Student: The target is a Rieske domain-containing protein from Pseudomonadota, and its site is a patch made mostly of loops and strands. The binder is a nanobody, numbered sequentially rather than by an antibody scheme.

Target: MARHYVCDRRDIAENGMATFDLTGGASILLLRVDDQVYACDGVCPHQEVRLEDGLFDGEVLTCHQHMWQWNVATGEPVGLAECPLNVYKVDMEGEAIYVDPDMKL

Starting design: QLQLVESGGGLVQPGGSLRLSCEASGFTLSNYNVYWYRQAPGKQRELVAFIITNGQTMYADSVKGRFTISRDNAKNTVYLQMNSLRPEDTAIYYCAKRPPGGDPNDLYWGKGTPVTVSS

In silico complex, binder last:
Amino acid sequence: MARHYVCDRRDIAENGMATFDLTGGASILLLRVDDQVYACDGVCPHQEVRLEDGLFDGEVLTCHQHMWQWNVATGEPVGLAECPLNVYKVDMEGEAIYVDPDMKL
Amino acid sequence: QLQLVESGGGLVQPGGSLRLSCEASGFTLSNYNVYWYRQAPGKQRELVAFIITNGQTMYADSVKGRFTISRDNAKNTVYLQMNSLRPEDTAIYYCAKRPPGGDPNDLYWGKGTPVTVSS
């Protein structure tokens, strides 16, 4: 269990996204809505572009390159996306956010 | 009765402009994310542009800089302004909404409005 401290919840704007590069090379996107934080791959599985440059509506993340979409809670494709997005378990201890990139949901 | 009705399609020359309208009845459209899709003959439906409830927008690369989506809440209507039209923009254009909190794949679709770009 190699969970990583990533950031505090307050470091992510409400309805915002931020990318963190973890030790070992994983790129993790954190997404915040209210008190909920989601974690997924920071790079789009379709074209290897940064997902933080996309649009998050509080439920669905849209990649800017080809408009592929995913449910961030589950990683399930929305609309025309042809593969899932890896989503990860988020552990919170107070404001501290931890992610283990080996603990996919 | 809940309805989304698209209008404003037609025949236009390359380089021309059209404004599509998506008017909602039976519900308040500003409570929903609204999507414009298009489907050319023999091709898969593609997402062209959308506007979310806070007013942010996103565009497919193929239309970026040429198309503008906007919302008029007083008219319960979403528009797609299409400028510098090309033959490859020929398609049936569909308006759709996605309710928050449900299955994001359960879109409610309009009937579509055809657009033909040809000389």

How do they meet?

Tutor: The structures are computed, and every effect I describe comes from a prediction about the interface, with nothing measured. The binder's CDR2 residues F50, I52 and M58, with framework L47, cover a patch around target L55, T62 and M67. In CDR3, R98 forms salt bridges with target D57 and E59, while P104 and N105 rest against target V78. In CDR1, N33 hydrogen bonds to target D57. This is our working design until a mutant improves on it.

Student: Would you expect P99R with P100L to help this binder engage the target?

Tutor: No, predicted engagement seems unaffected, so neither is kept. CDR3 position 99 only grazes target E59 as either proline or arginine. Position 100 goes from brushing target E59 to packing against D57, with no evident benefit.

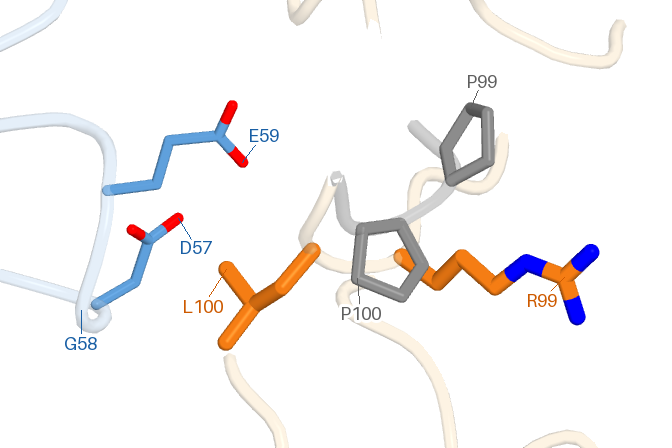
P99R and P100L near target D57, G58 and E59, with old side chains gray, new ones orange and target residues blue. The close-ups each come from a single predicted structure, whose polar contacts are dashed; the discussion ignores those that don't recur across predictions.

Student: I'm tempted to drop N31D with M58L from the panel. Would I miss a better binder?

Tutor: Yes, it is predicted to bind better, and both edits enter the working design. Position 31 in CDR1 has no stable contact before or after. L58 covers the same target residues as methionine: G54, L55, T62, H64 and M67. Nearby, binder A60 now meets target M67, and binder D61 hydrogen bonds with target H64, including backbone to backbone, though CDR3 loses hydrogen bonds to target E59 and P77. The shorter, branched leucine may let the framework settle closer.

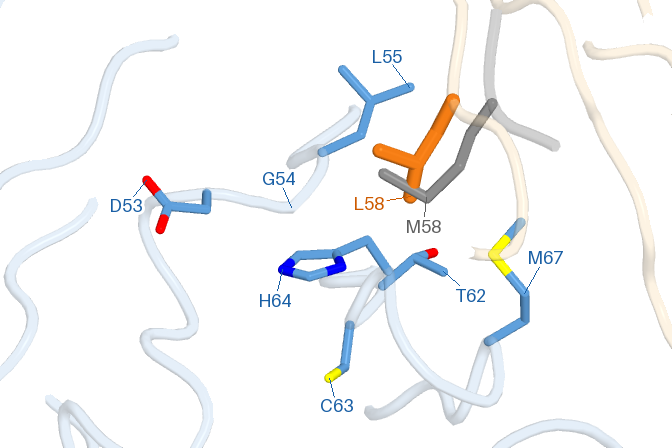
M58L among target G54, L55, T62, H64 and M67.

Student: What is your best estimate: does T57I with P100L strengthen, weaken or preserve binding?

Tutor: Preserves it, by this estimate, and the working design stays. CDR2 position 57 only skims target L55 either way, and binder position 100 has no lasting contact as proline or leucine.

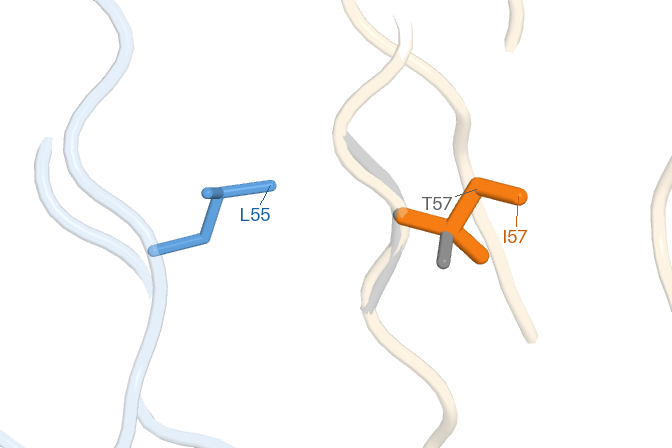
T57I beside target L55.

Student: Characterise the effect of I52M on binding.

Tutor: Very unfavourable: predicted binding suffers greatly. Methionine still lies against target L55 and D57, but binder D61 stops packing against target H64. Isoleucine's compact, branched shape may seat CDR2 better than a longer, flexible chain.

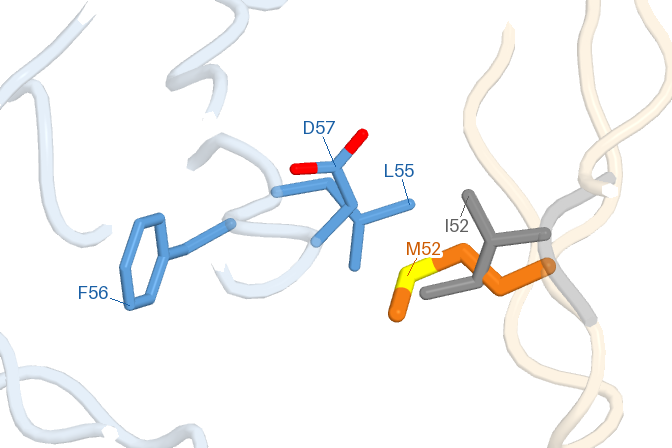
I52M beside target L55, F56 and D57.

Student: Would you expect I52W with R98E to help engagement?

Tutor: No, it should hinder it severely, and the mutant cannot be placed reliably on the target. Tryptophan may crowd target L55 and D57, where isoleucine fitted, and glutamate would bring a like charge to D57, arginine's former partner. Either edit could be responsible.

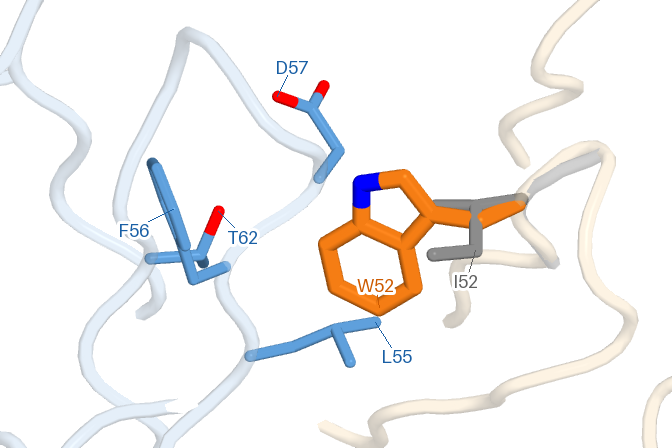
I52W laid onto the earlier design's pose, near target L55, F56, D57 and T62.

Student: If I dropped D31N with V34T, would I miss a better binder?

Tutor: No, it is predicted to bind about the same, so we leave it. Neither CDR1 position holds a steady contact before or after. Since restoring N31 seems harmless here, M58L probably supplied the earlier gain.

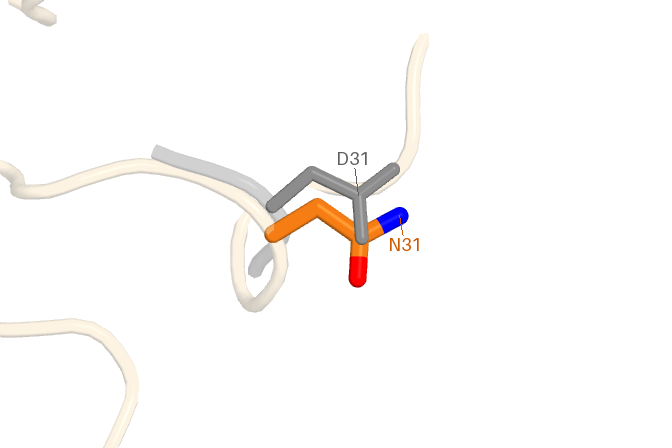
D31N, with no target residue close enough to be drawn.

Student: Could you estimate whether F50L with R98I strengthens, weakens or preserves binding?

Tutor: Weakens, by this estimate. The F50 ring spans target L55, T62 and M67, whereas leucine reaches only L55. Isoleucine at 98 gives up the salt bridge to target D57, and binder N105 no longer packs against target V78. Lost coverage and lost charge pairing may both matter.

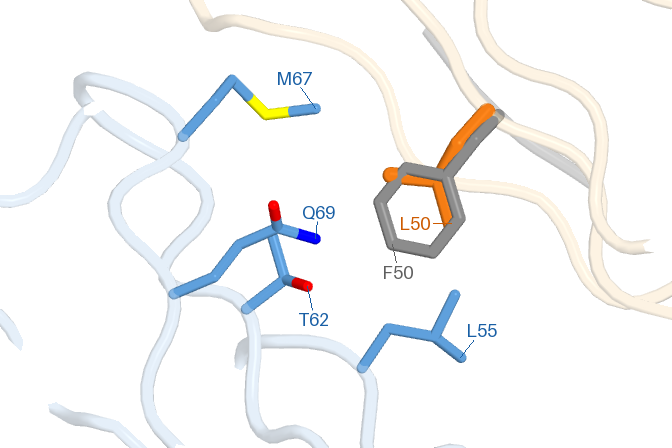
F50L near target L55, T62, M67 and Q69.

Student: Characterise the effect of R98Y.

Tutor: Strongly unfavourable: modelled binding suffers, and no dependable arrangement emerges. Arginine pairs with target D57, and a neutral aromatic ring cannot replace that salt bridge. This single edit shows how much the prediction depends on R98.

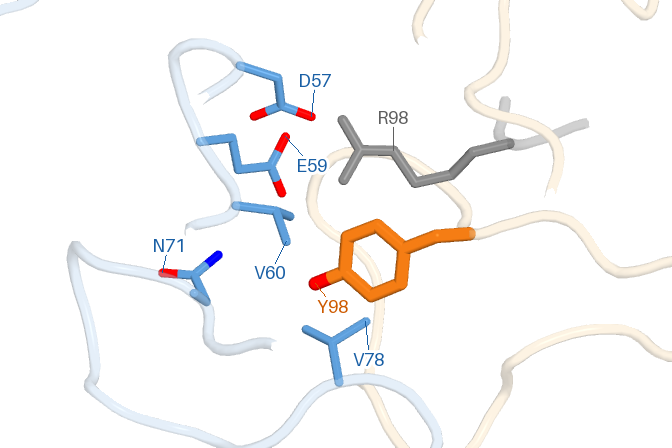
R98Y near target D57, E59 and V60.

Student: Should Q56F with L58W help the binder engage?

Tutor: No, it is expected to hinder engagement badly. In the working design, CDR2's Q56 leans on target L55, and L58 nestles among target L55, T62, H64 and M67. Two large rings may not fit there, but the mutant's placement is too uncertain to tell.

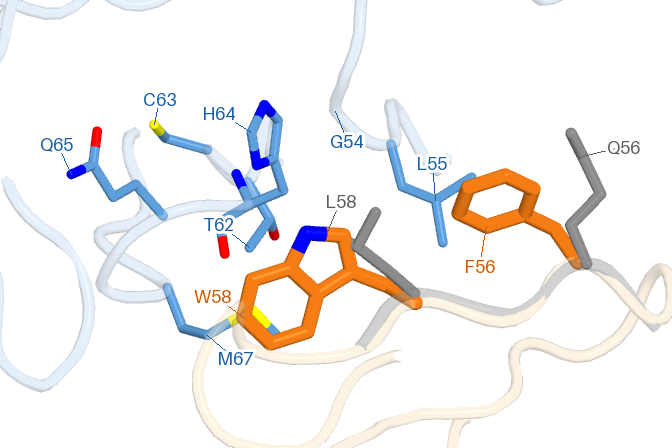
Q56F and L58W laid onto the earlier design's pose, near target L55, T62, H64 and M67.

Student: I'm tempted to drop L58M with P100L. Would that mean missing a better binder?

Tutor: No, drop it; predicted binding declines steeply. Methionine keeps leucine's target neighbours, yet binder A60 leaves target M67 and binder D61 loses its hydrogen bonds to target H64. Those contacts arrived with L58, which points to that position. Binder position 100 still has no steady partner.

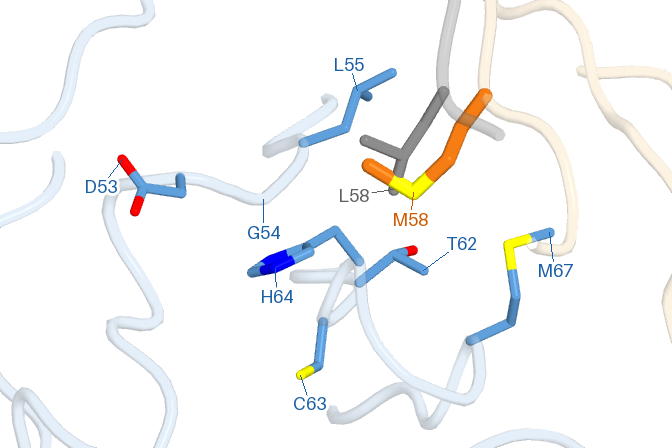
L58M among target G54, L55, T62, H64 and M67.

Student: By your best estimate, does T57I alone strengthen, weaken or preserve binding?

Tutor: Strengthens, by this estimate, so it joins the working design. Isoleucine, like threonine, hardly reaches target L55, and the contacts don't explain the gain. The same edit was neutral alongside P100L, suggesting that leucine at 100 offset it.

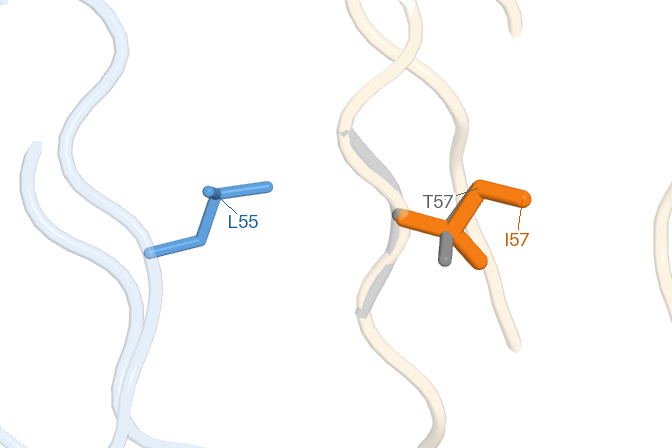
T57I next to target L55.

Student: Characterise the effect of L58D with R98N.

Tutor: Highly unfavourable: computed binding suffers, with no trustworthy bound structure. Aspartate would push a charge into the largely nonpolar patch around target L55 and M67. Asparagine lacks the reach and charge with which R98 bridges target D57 and E59. Their shares of the loss can't be separated.

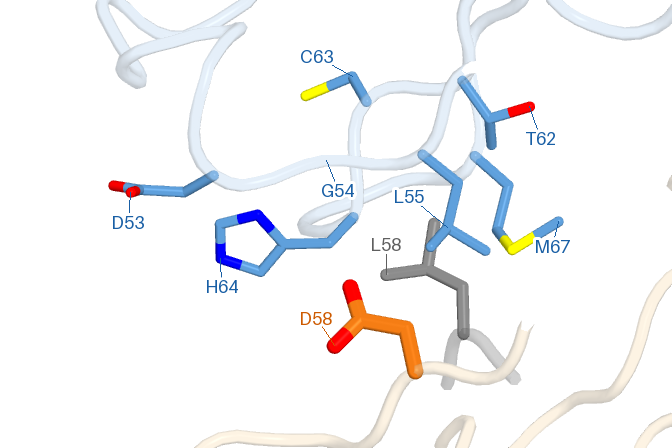
L58D among target L55, T62, H64 and M67.

Student: With I57 in place, would you expect R98Y to help?

Tutor: No, it should again hinder engagement greatly, and the prediction settles on no clear pose. The gain in CDR2 apparently cannot cover for losing the salt bridges to target D57 and E59.

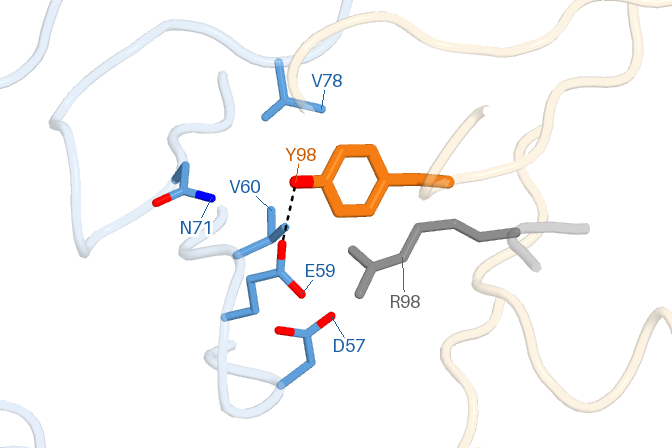
R98Y beside target D57, E59, V60 and V78.

Student: Would dropping Y35R with G102L cost me a better binder?

Tutor: No, drop it; predicted binding falls sharply, and the binder's position becomes uncertain. Y35 in CDR1 only brushes target D57 and Q69, and G102 in CDR3 grazes target E59. Such light contacts explain little, though the edits might disturb the binder's own shape, since glycine allows turns that leucine resists.

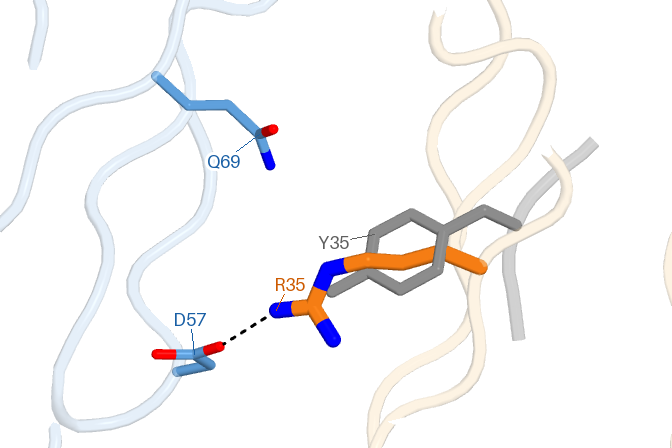
Y35R near target D57 and Q69.

Student: Could you estimate whether P99R with P100N strengthens, weakens or preserves binding?

Tutor: Strengthens, by this estimate, and the working design takes both. Neither proline had a steady contact, nor does R99. N100, however, hydrogen bonds to the backbone of target D57 and packs against E59, while binder P104 lets go of target V60. A small amide seems suited to this polar loop, although no mutant isolates it from R99.

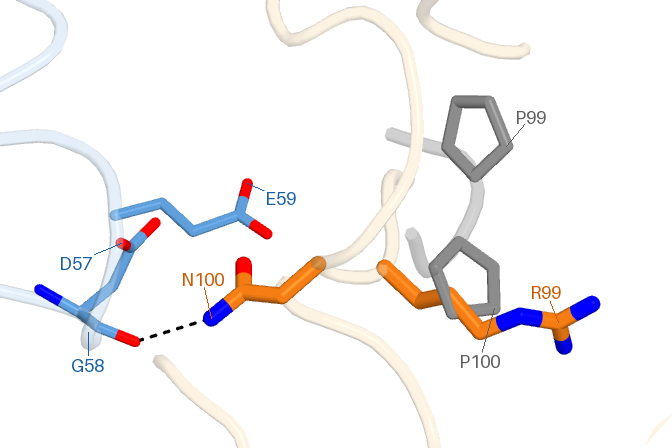
P99R and P100N beside target D57, G58 and E59.

Student: Characterise the effect of L58M with G102Y.

Tutor: Very unfavourable: predicted binding suffers heavily. Tyrosine at 102 merely skims target E59, as glycine did. Methionine again keeps leucine's contacts, while binder D61 loses its hydrogen bonds and packing with target H64. That recurring loss implicates L58M, though G102Y may contribute.

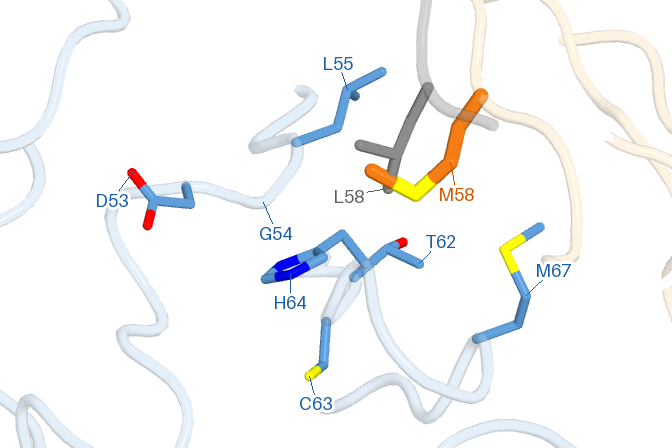
L58M surrounded by target L55, T62, H64 and M67.

Student: Would you expect I52K with N100Y to help engagement?

Tutor: No, it should hinder it severely, leaving no credible pose. Lysine might seem a partner for target D57, but it replaces a nonpolar side chain that also covers target L55. Tyrosine probably cannot reproduce N100's hydrogen bond to the target backbone. Either could account for the loss.

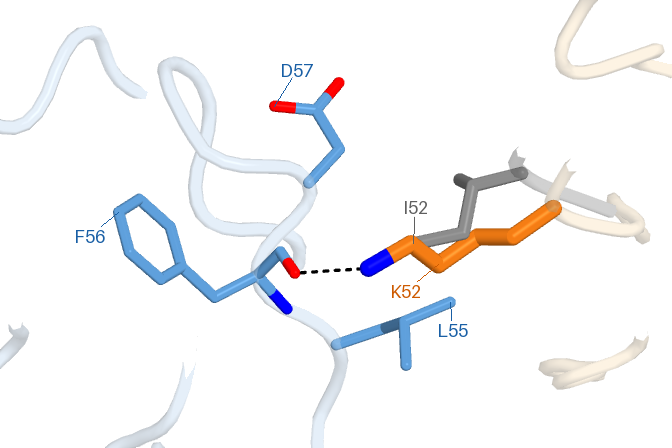
I52K near target L55, F56 and D57.

Student: I'm tempted to drop the mutant with only Q56F. Would I miss a better binder?

Tutor: No, drop it; modelled binding declines greatly. Phenylalanine rests on target L55 just as glutamine does, so the contacts offer no explanation. A nonpolar neighbour is evidently no guarantee that a more hydrophobic residue helps.

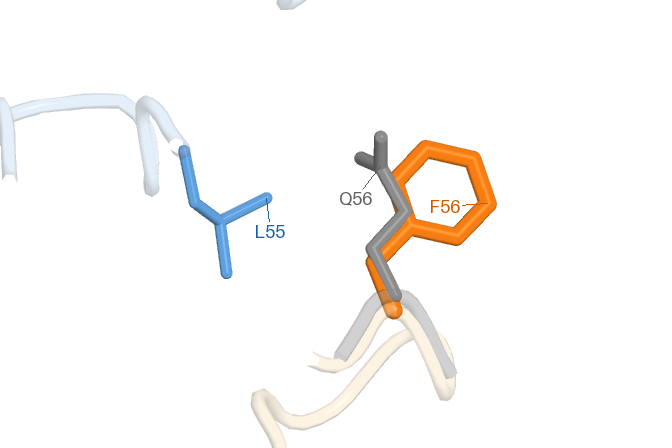
Q56F beside target L55.

Student: What is your estimate for P104W: does it strengthen, weaken or preserve binding?

Tutor: Weakens it greatly, by this estimate. Tryptophan keeps proline's contact with target V78, but neighbouring binder N105 loses both its packing there and its hydrogen bond to the backbone of target G79. Compact, rigid proline may hold N105 in position.

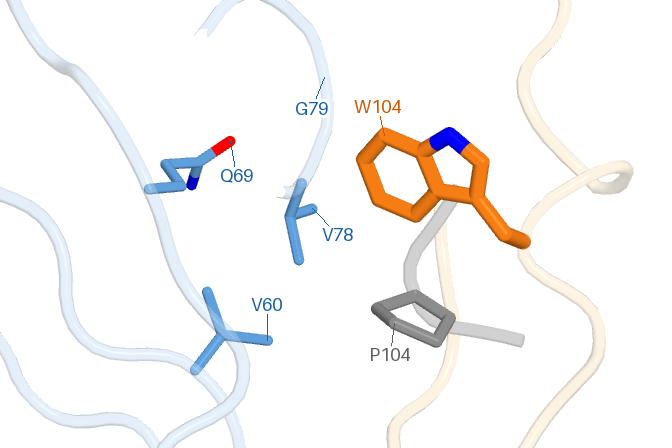
P104W near target V60, Q69, V78 and G79.

Student: Which design comes out best overall?

Tutor: The one carrying N31D, T57I, M58L, P99R and P100N. It is predicted to bind far better than the start, with a confidently modelled interface.

Final design: QLQLVESGGGLVQPGGSLRLSCEASGFTLSDYNVYWYRQAPGKQRELVAFIITNGQILYADSVKGRFTISRDNAKNTVYLQMNSLRPEDTAIYYCAKRRNGGDPNDLYWGKGTPVTVSS

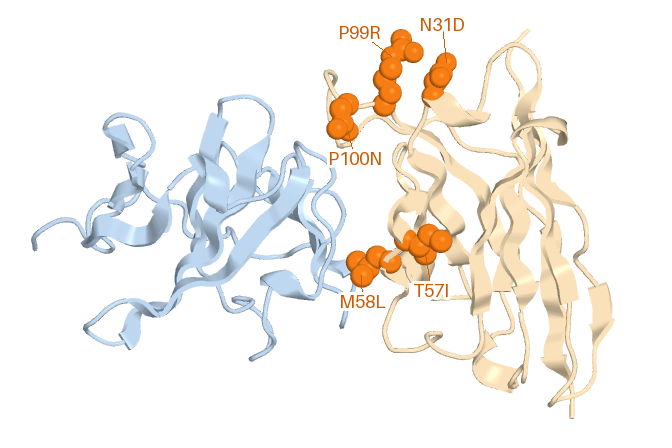
The whole final complex, with the target pale blue, the binder pale orange and side chains that differ from the start as orange spheres.

Student: So what does this target want from a binder?

Tutor: The predictions favour closely fitted nonpolar side chains over target L55, T62 and M67: phenylalanine at binder position 50, isoleucine at 52 and leucine at 58. That leucine goes with framework contacts from A60 and D61 to target M67 and H64. Binder Q56 and I57 are also preferred, for reasons the contacts leave open.

At the target's acidic D57 and E59, they favour the long, positive R98, supported by hydrogen bonds from binder N33, N100 and the G101 backbone. At target V78 and G79, they favour compact P104 beside hydrogen-bonding N105.

They argue against replacing R98, against methionine at 52 and probably 58, and against large rings at 56 or 104. Charge or extra bulk at 52 and 58 also looks risky, as does changing binder Y35 or G102, though that evidence comes only from paired edits.